Designing a minibinder against a Poribacteria DUF1844 protein

The target is a DUF1844 domain-containing protein from a Poribacteria bacterium, and the sequence used may be one domain of it. Its binding site combines a helical face, an adjoining loop and a proline-rich stretch near the N-terminus.

Target sequence: MAEASNESSDSSQSTQDRPKLPPVDFSAFIAELGMTAVTYLGGYQNPETKEVLVDLEMAKRTIDTIDLLKEKTKGNLTAPESNLLDNTLYNLRMTYIRIANNPPPPPTPGTSESGSEAPSEETKPENE

The binder has 92 residues and meets this site with two helices and the loop between them.

Starting design: MKKKKKKLSKEEKEEKKHAKNLLKILKIFLKYQKKQEKEFKKYLKKLKKAKKKGKDISDDEINQAKALVKYHRNARKQLENSIRETRRLINQ

Modelled complex:
């Protein structure tokens, strides 16, 4: 059976004939997590509704995940990987603090606001 | 409607500086997402070609590859929007 892997030469060829998924890339993985954190920090505005997503709990969870990865990979990163991780963490933490202190207002009042899901300002509403 | 009476506080100037730094890292993220999208497009194209040649490639495998391309395309578009918005904040 296994030798009917004549197949087995052909299995090598079959393996070669089947396209392979692209290899994993640690920097690409960090970039995806960083983008996820940016999204939770209001860094993406839906172009149709003008809404931004701000979810500080999920942002923090994502940042903590990146920090956990830094800890678990200590001593195992190339310099570019380490630099990306450190720069990503720094910028996300600073953004988190700024958003936590000054949440962006949702795009609401005039147009399509549903009152009960209406955005609530947390601490420091700026009045005009 | 309301006039802009914003005075740039020290905090607002720092926020613009941080937005500039964020823009740099977002551009790096975009570069990785473009690469991923390109690689999965190549993978999908190879799967379709192999299926035309009679290889044992199921429709489910093709659809899974399409979903991977769509995932990375959407991530790229989201990053492009985030970059655009960050740039607008910096340039105001």
């Amino acid at each position: 059976m296994a030798e009917a892997s004549n197949e087995s030469s052909d299995s090598s060829q079959s393996t070669q004939d089947r396209p392979k998924l692209p290899p994993v890339d640690f920097s690409a993985f960090i970039a995806e997590l960083g983008m996820t954190a940016v999204t939770y920090l209001g860094g993406y505005q839906n172009p149709e509704t003008k809404e931004v997503l701000v979810d500080l709990e999920m942002a923090k969870r994502t940042i903590d995940t990146i920090d956990l990865l830094k800890e678990k990979t200590k001593g195992n990163l190339t310099a570019p990987e380490s630099n990306l991780l450190d720069n990503t963490l720094y910028n996300l933490r600073m953004t988190y603090i700024r958003i936590a202190n000054n949440p962006p207002p949702p795009p609401t009042p005039g147009t399509s606001e549903s009152g009960s899901e209406a955005p609530s300002e947390e601490t420091k509403p700026e009045n005009e | 409607m309301k006039k802009k009476k914003k005075k740039l506080s020290k905090e607002e100037k720092e926020e613009k500086k941080h937005a500039k730094n964020l823009l740099k890292i977002l551009k790096i993220f975009l570069k990785y997402q473009k690469k991923q999208e390109k690689e999965f497009k190549k993978y999908l194209k190879k799967l379709k070609k192999a299926k035309k040649k009679g290889k044992d490639i199921s429709d489910d495998e093709i659809n899974q590859a399409k979903a991977l391309v769509k995932y990375h395309r959407n991530a790229r578009k989201q990053l492009e929007n985030s970059i655009r918005e960050t740039r607008r904040l910096i340039n105001q």

All structures and binding outcomes here come from computation, and none has been measured. Each candidate is built from, and compared with, the best design so far, called the working design. Changes always refer to binder positions.

1. How does E14Q/F40R affect the starting design? Result: The candidate ranks far lower and is dropped. Originally, binder Phe40 rests on target Pro22, while binder Glu14 only grazes target Arg98. The candidate cannot be placed reliably on the target, so its contacts are unknown. Trading an aromatic ring for a charge beside proline may be costly, but the changes are not tested separately.

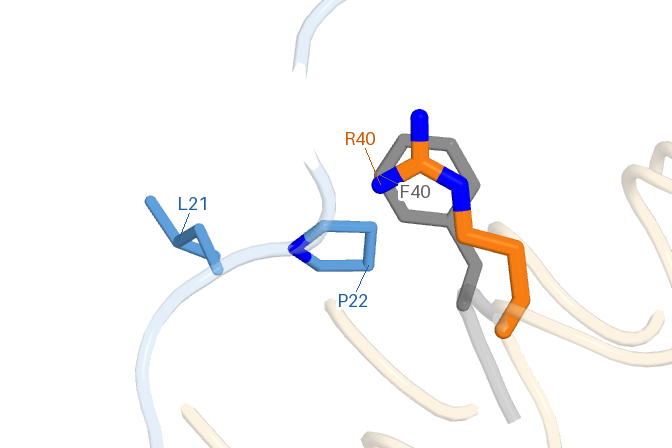
F40R beside target Leu21 and Pro22, with the old side chain in gray, the new one in orange and target residues in blue. Dashes in these pictures mark polar contacts in a single prediction; the text counts only contacts that most of the models share.

2. What does E15W/F29Y do? Result: The pair is predicted to be neutral and is not kept. Binder Trp15 lies against target Arg98, as the glutamate does. Binder Tyr29 retains the phenylalanine's contacts with target Ala31, Gly34 and Thr88 and adds a hydrogen bond to Thr88, but loses Met35. Binder Ile25 also reaches target Asn87. The gains and the loss may offset each other.

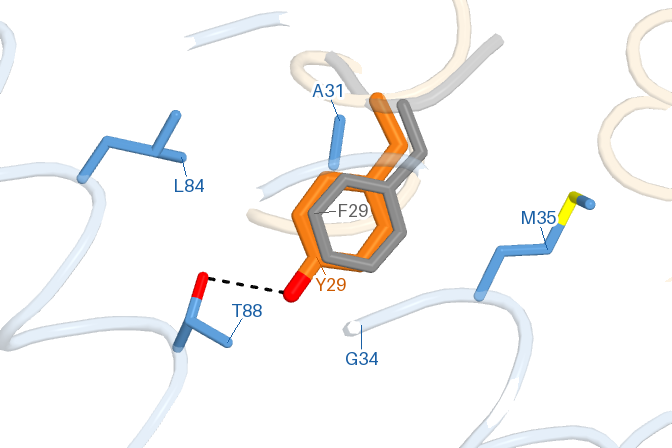
F29Y among target Ala31, Gly34, Met35, Leu84 and Thr88.

3. How does E39A/N81Q fare? Result: Computed binding goes up, and this becomes the working design. Binder Ala39 still touches target Pro22. Binder Gln81 stays against target Tyr44 and adds a hydrogen bond to the backbone of target Gln45, though binder Glu15 leaves target Arg98. Glutamine's longer reach may help, as may removing a charge beside the proline.

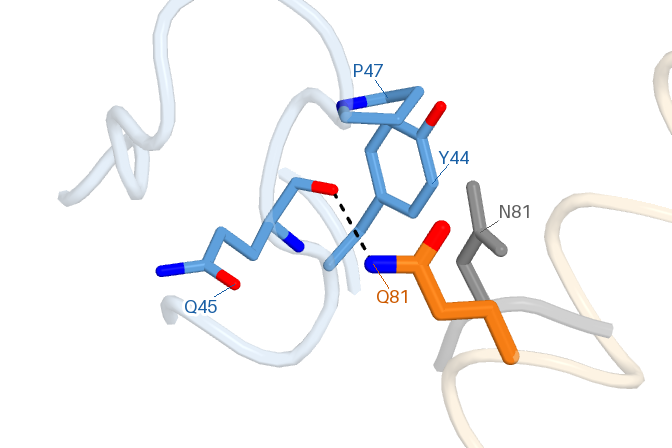
N81Q with target Tyr44, Gln45 and Pro47.

4. What follows from K46F/L47F? Result: The candidate ranks lower and is set aside. Both phenylalanines touch target Pro19, as the lysine and leucine already do. Meanwhile, binder Ala50 loses that proline and binder Ala75 loses target Met35. The larger rings find no new partner and may disturb how the binder sits.

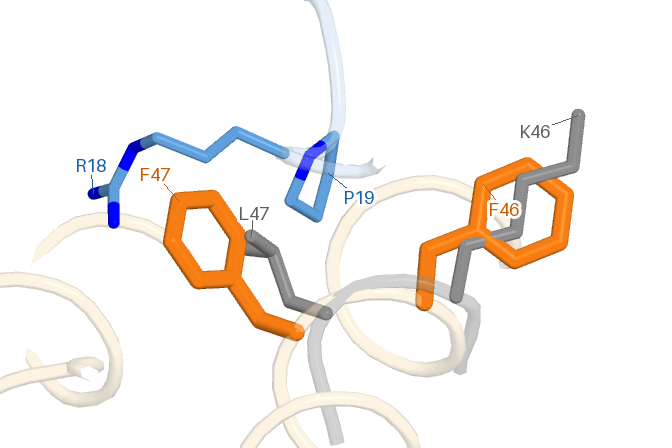
K46F/L47F near target Arg18 and Pro19.

5. What happens with K55Q/E85Y? Result: By the model, this candidate is far more likely to bind, and it becomes the working design. Binder Glu85 has no lasting partner, whereas Tyr85 lies against target Gly43, Tyr44 and Gln45. Binder Gln81 gains target Pro47, binder Ala75 loses target Met35, and position 55 remains at the fringe. Covering the target loop with a large, uncharged side chain plausibly explains the gain, although the two changes arrive together.

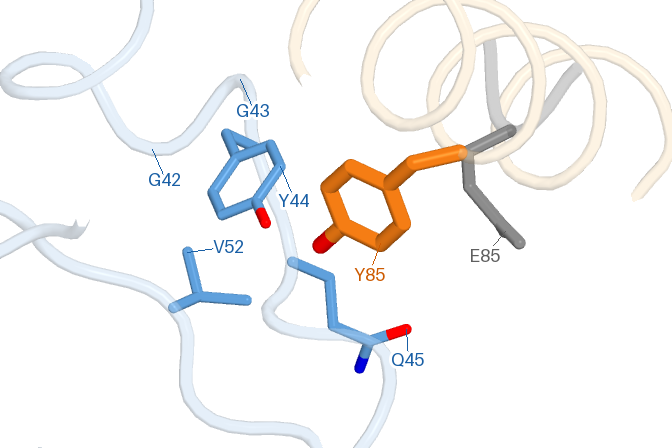
E85Y with target Gly42, Gly43, Tyr44, Gln45 and Val52.

6. Where does N21G/I25L/Q33I/Y71H rank? Result: It ranks higher, and all four changes enter the working design. Binder Gln33 only brushes target Glu32, but Ile33 sits against both Ala31 and Glu32. Binder His71 keeps the tyrosine's hydrogen bond to target Glu32 and also nestles against it, while binder Ala75 regains target Met35. Binder Leu25 retains target Asn87, Thr88 and Asn91, and position 21 stays marginal. A closer fit along the target helix may be responsible, but no single change can take the credit.

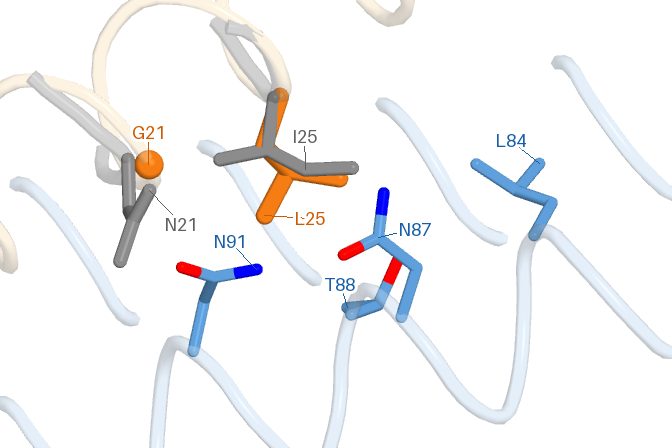
I25L/N21G beside target Leu84, Asn87, Thr88 and Asn91.

7. What is the effect of G21D/L25Y/A50S/Q78M? Result: Computed binding goes down, so the working design stands. Binder Tyr25 hydrogen-bonds to target Asn87 but gives up the leucine's contacts with Thr88 and Asn91. Binder Met78 keeps target Met35 and Tyr44 but lacks the glutamine's hydrogen bond to Thr39, and binder Phe29 loses target Met35. Any of these losses could matter. Contacts at binder positions 21 and 50 are unchanged.

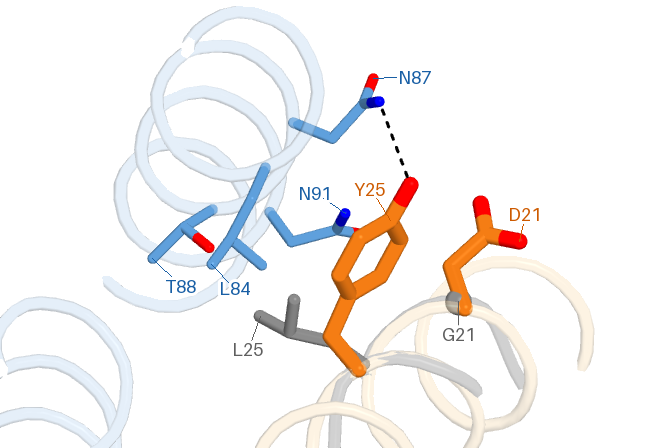
L25Y/G21D beside target Leu84, Asn87, Thr88 and Asn91.

8. How does F29I/Y32F compare? Result: The pair is predicted to be strongly deleterious and is discarded. Binder Phe29 spans target Ala31, Gly34, Met35, Leu84 and Thr88, while Ile29 reaches only Ala31 and Gly34. Binder Phe32 keeps target Ser27 and Leu84 but loses Ala28, and binder Leu25 and Ile33 also shed contacts. Small target residues such as alanine and glycine leave room for a ring, which the shorter, branched isoleucine probably cannot fill.

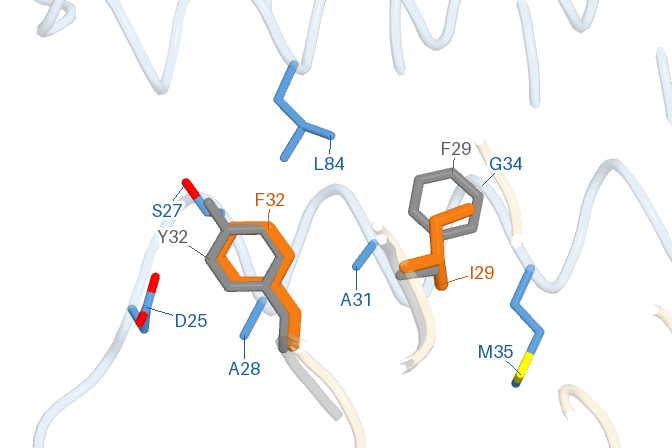
F29I/Y32F with target Ser27, Ala28, Ala31, Gly34, Met35 and Leu84.

9. What comes of L25K/I28A/I57V/E61Q? Result: This candidate ranks far lower and is not kept. It has no trustworthy modelled placement, so only the old contacts offer clues. Binder Leu25 lies on target Asn87, Thr88 and Asn91, binder Glu61 forms a salt bridge with target Arg18, and both isoleucines are peripheral. Adding charge at 25 or removing it at 61 could hurt, and trimming the isoleucines might loosen the binder itself.

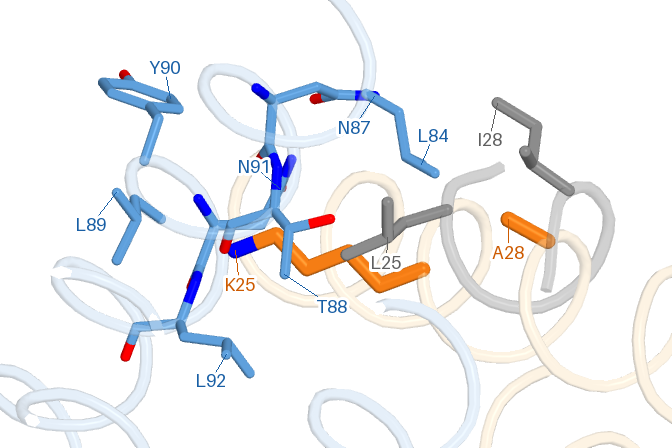
L25K/I28A laid onto the earlier design's pose, near target Leu84, Asn87, Thr88 and Asn91.

10. What does I33Y/L79I do? Result: The model makes it less likely to bind, and the working design stays. Binder Tyr33 still meets target Ala31 and Glu32, and binder Ile79 still meets target Met35. The losses lie nearby: binder His71 parts from target Glu32, hydrogen bond included, and binder Ala75 from target Met35. Extra bulk or altered branching may displace the binder's second helix.

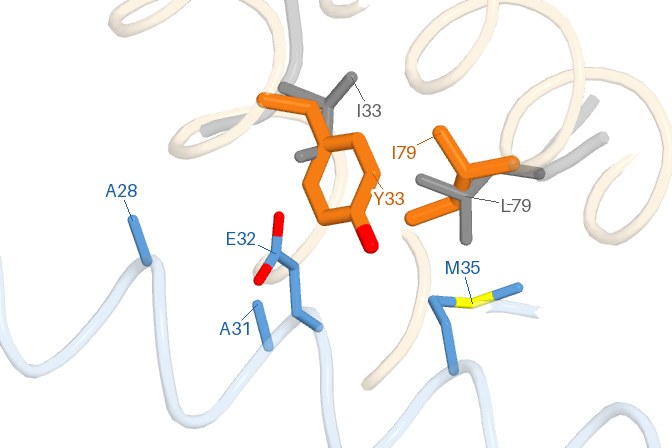
I33Y/L79I with target Ala28, Ala31, Glu32 and Met35.

11. How does F29H/I33D/F40M/Q78I fare? Result: Computed binding goes down sharply, and nothing is carried forward. Binder His29 hydrogen-bonds to target Thr88 but loses the nonpolar Met35 and Leu84. Binder Asp33 holds neither of the isoleucine's contacts, perhaps because target Glu32 repels it. Binder Ile78 cannot make the side-chain hydrogen bond to target Thr39, while binder Met40 keeps target Pro22. Several losses probably add together.

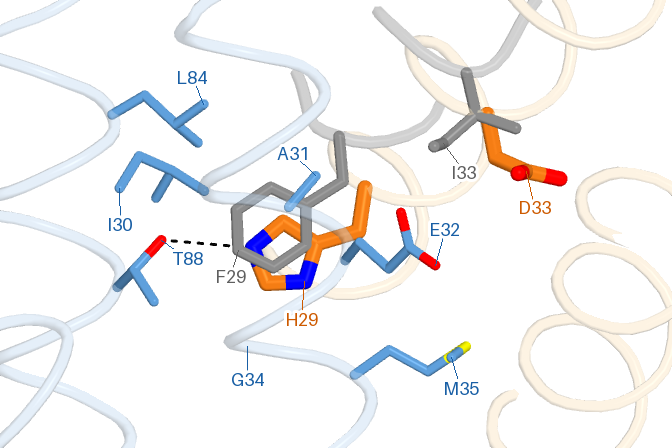
F29H/I33D among target Ala31, Glu32, Gly34, Met35, Leu84 and Thr88.

12. What happens with A39L/F40Y/Q55K/Y85F? Result: The ranking is about the same, leaving the working design in place. Binder Leu39 and Tyr40 still touch target Pro22, and binder Lys55 only skims target Asp17. Binder Phe85 matches the tyrosine's contacts with target Gly43, Tyr44, Gln45 and Val52, suggesting that the hydroxyl is dispensable. Restoring Lys55 without a net cost also hints that position 85 matters more in candidate 5.

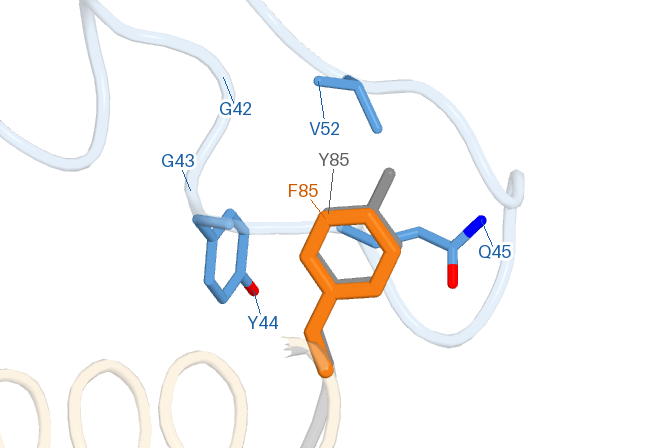
Y85F with target Gly42, Gly43, Tyr44, Gln45 and Val52.

13. Where does Q36W/Q78R rank? Result: It ranks far lower and is dropped. Binder Trp36 extends beyond the glutamine's contact with target Ala28 to Pro23, Val24 and Asp25. Binder Arg78 preserves the contacts with target Met35 and Tyr44 and the hydrogen bond to Thr39. Binder His71 sits less closely against target Glu32, but the contacts do not explain so large a fall.

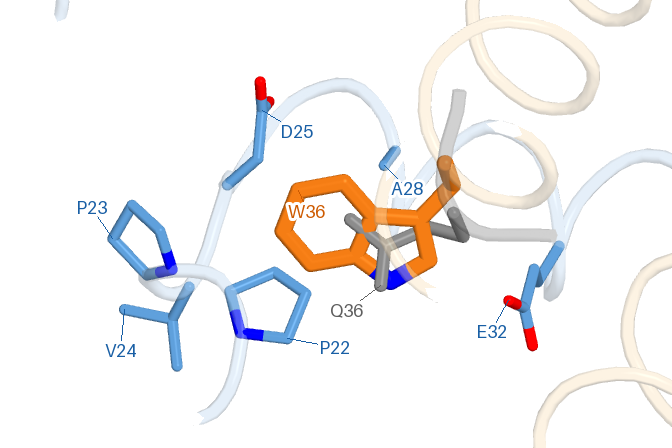
Q36W near target Pro22, Pro23, Val24, Asp25, Ala28 and Glu32.

14. What follows from F29K/L68H? Result: By the model, the candidate is far less likely to bind, and it is set aside. Binder Lys29 keeps target Ala31 and Gly34 and hydrogen-bonds to Thr88, but loses Met35 and Leu84. Binder position 68 hardly reaches target Leu21 either way, and some contacts shift at the edges of the site. A flexible, charged side chain seems a poor substitute for a ring on this largely nonpolar patch.

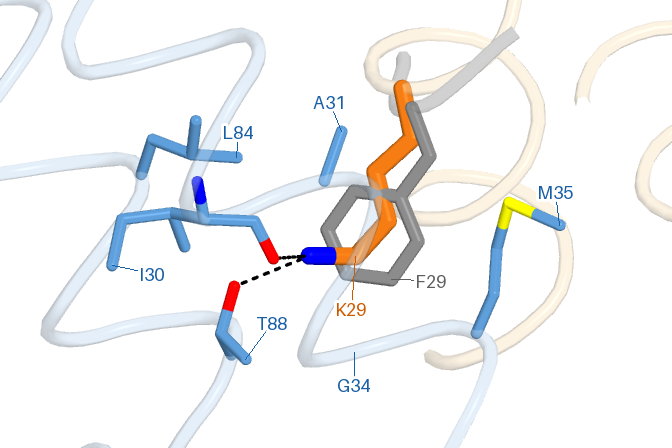
F29K among target Ile30, Ala31, Gly34, Met35, Leu84 and Thr88.

15. What is the effect of Y43F/I57M/L68F/Y85M? Result: Computed binding holds about level, and the changes are not adopted. Binder Phe43 follows target Pro19 through Pro22 just as the tyrosine does, so the ring probably does the work. Binder Met57 settles against target Arg18 and Pro19, while binder Phe68 remains marginal. Against that gain, binder Met85, Phe29 and Gln81 lose target Val52, Met35 and Pro47, respectively.

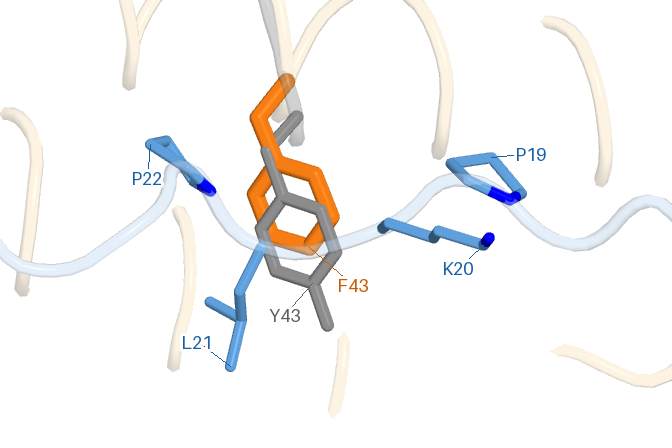
Y43F alongside target Pro19, Lys20, Leu21 and Pro22.

16. How does L26Q/Y32M compare? Result: The pair is predicted to be deleterious and is not kept. Binder Leu26 rests on target Val38, which the polar Gln26 only grazes. Binder Met32 keeps target Ser27 and Leu84 but trades Ala28 for Ala31. Binder Phe29, Ile33 and His71 also lose some packing, suggesting a looser fit across the helical face.

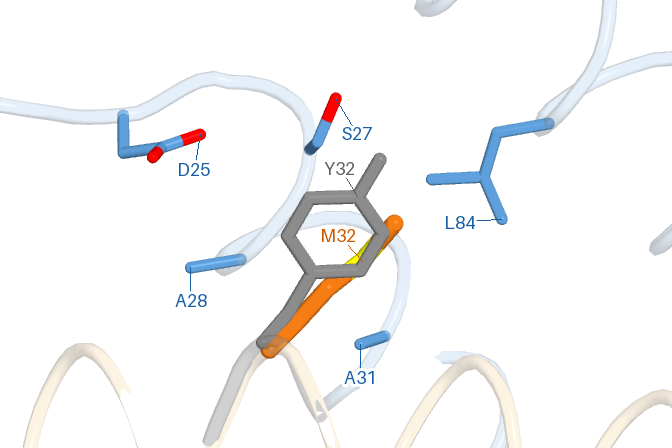
Y32M with target Asp25, Ser27, Ala28, Ala31 and Leu84.

17. What comes of F29Y/L68M? Result: The changes are predicted to be neutral, and the working design stands. Binder Tyr29 keeps all the phenylalanine's partners and adds a hydrogen bond to target Thr88. Binder Met68 loses the leucine's faint contact with target Leu21. As in candidate 2, tyrosine appears acceptable at 29, with no evident reward for its hydrogen bond.

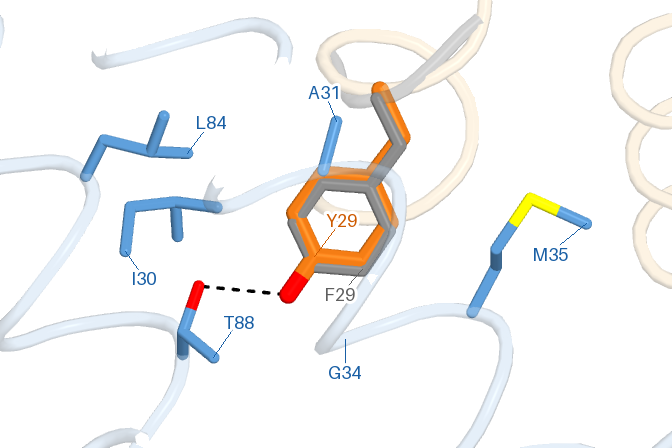
F29Y among target Ile30, Ala31, Gly34, Met35, Leu84 and Thr88.

The best design overall is candidate 6, which carries N21G/I25L/Q33I/E39A/K55Q/Y71H/N81Q/E85Y. It ranks far higher than the start, and its interface is predicted with confidence.

Final design: MKKKKKKLSKEEKEEKKHAKGLLKLLKIFLKYIKKQEKAFKKYLKKLKKAKKKGQDISDDEINQAKALVKHHRNARKQLEQSIRYTRRLINQ

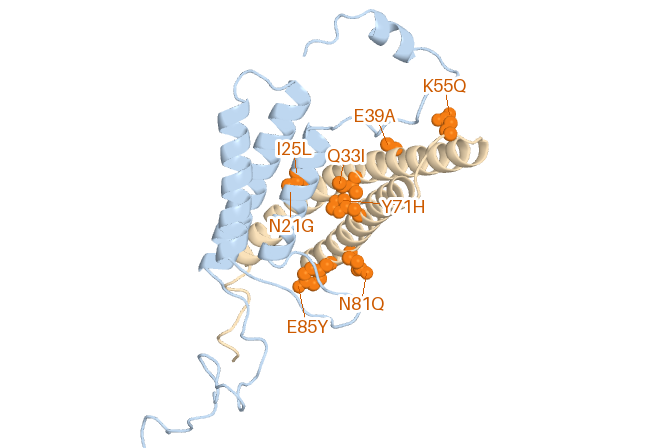
The final complex, with the target in pale blue, the binder in pale orange and side chains that differ from the start as orange spheres.

What does this target want from a binder? Because every candidate combines changes, preferences at single positions are inferences. On the helical face, the predictions favor phenylalanine or tyrosine at binder position 29, reaching from target Ala31 and Gly34 across to Leu84 and Thr88. Around it they favor binder Tyr32 near target Ser27 and Ala28, and aliphatic side chains at binder positions 25, 26 and 33, facing target Thr88, Val38 and Ala31, respectively.

On the binder's second helix, they favor an aromatic residue at 85 over the target's Gly43 to Gln45 loop, though methionine appears tolerated. Glutamine suits binder position 81, beside target Tyr44, and position 78, where it hydrogen-bonds to target Thr39. Binder His71 does likewise with target Glu32. Along the target's Pro19 to Pro22 stretch, the favored designs keep phenylalanine or tyrosine at binder positions 40 and 43, with binder Glu61 paired to target Arg18 nearby.

The predictions disfavor candidates that put charge at binder positions 25, 29, 33 or 40, swap the ring at 29 for isoleucine or histidine, or replace Gln78. Those with added aromatic bulk at 25, 33, 36, or 46 and 47 also rank lower. In these models, a new hydrogen bond or a wider footprint does not reliably make up for disturbing the existing fit.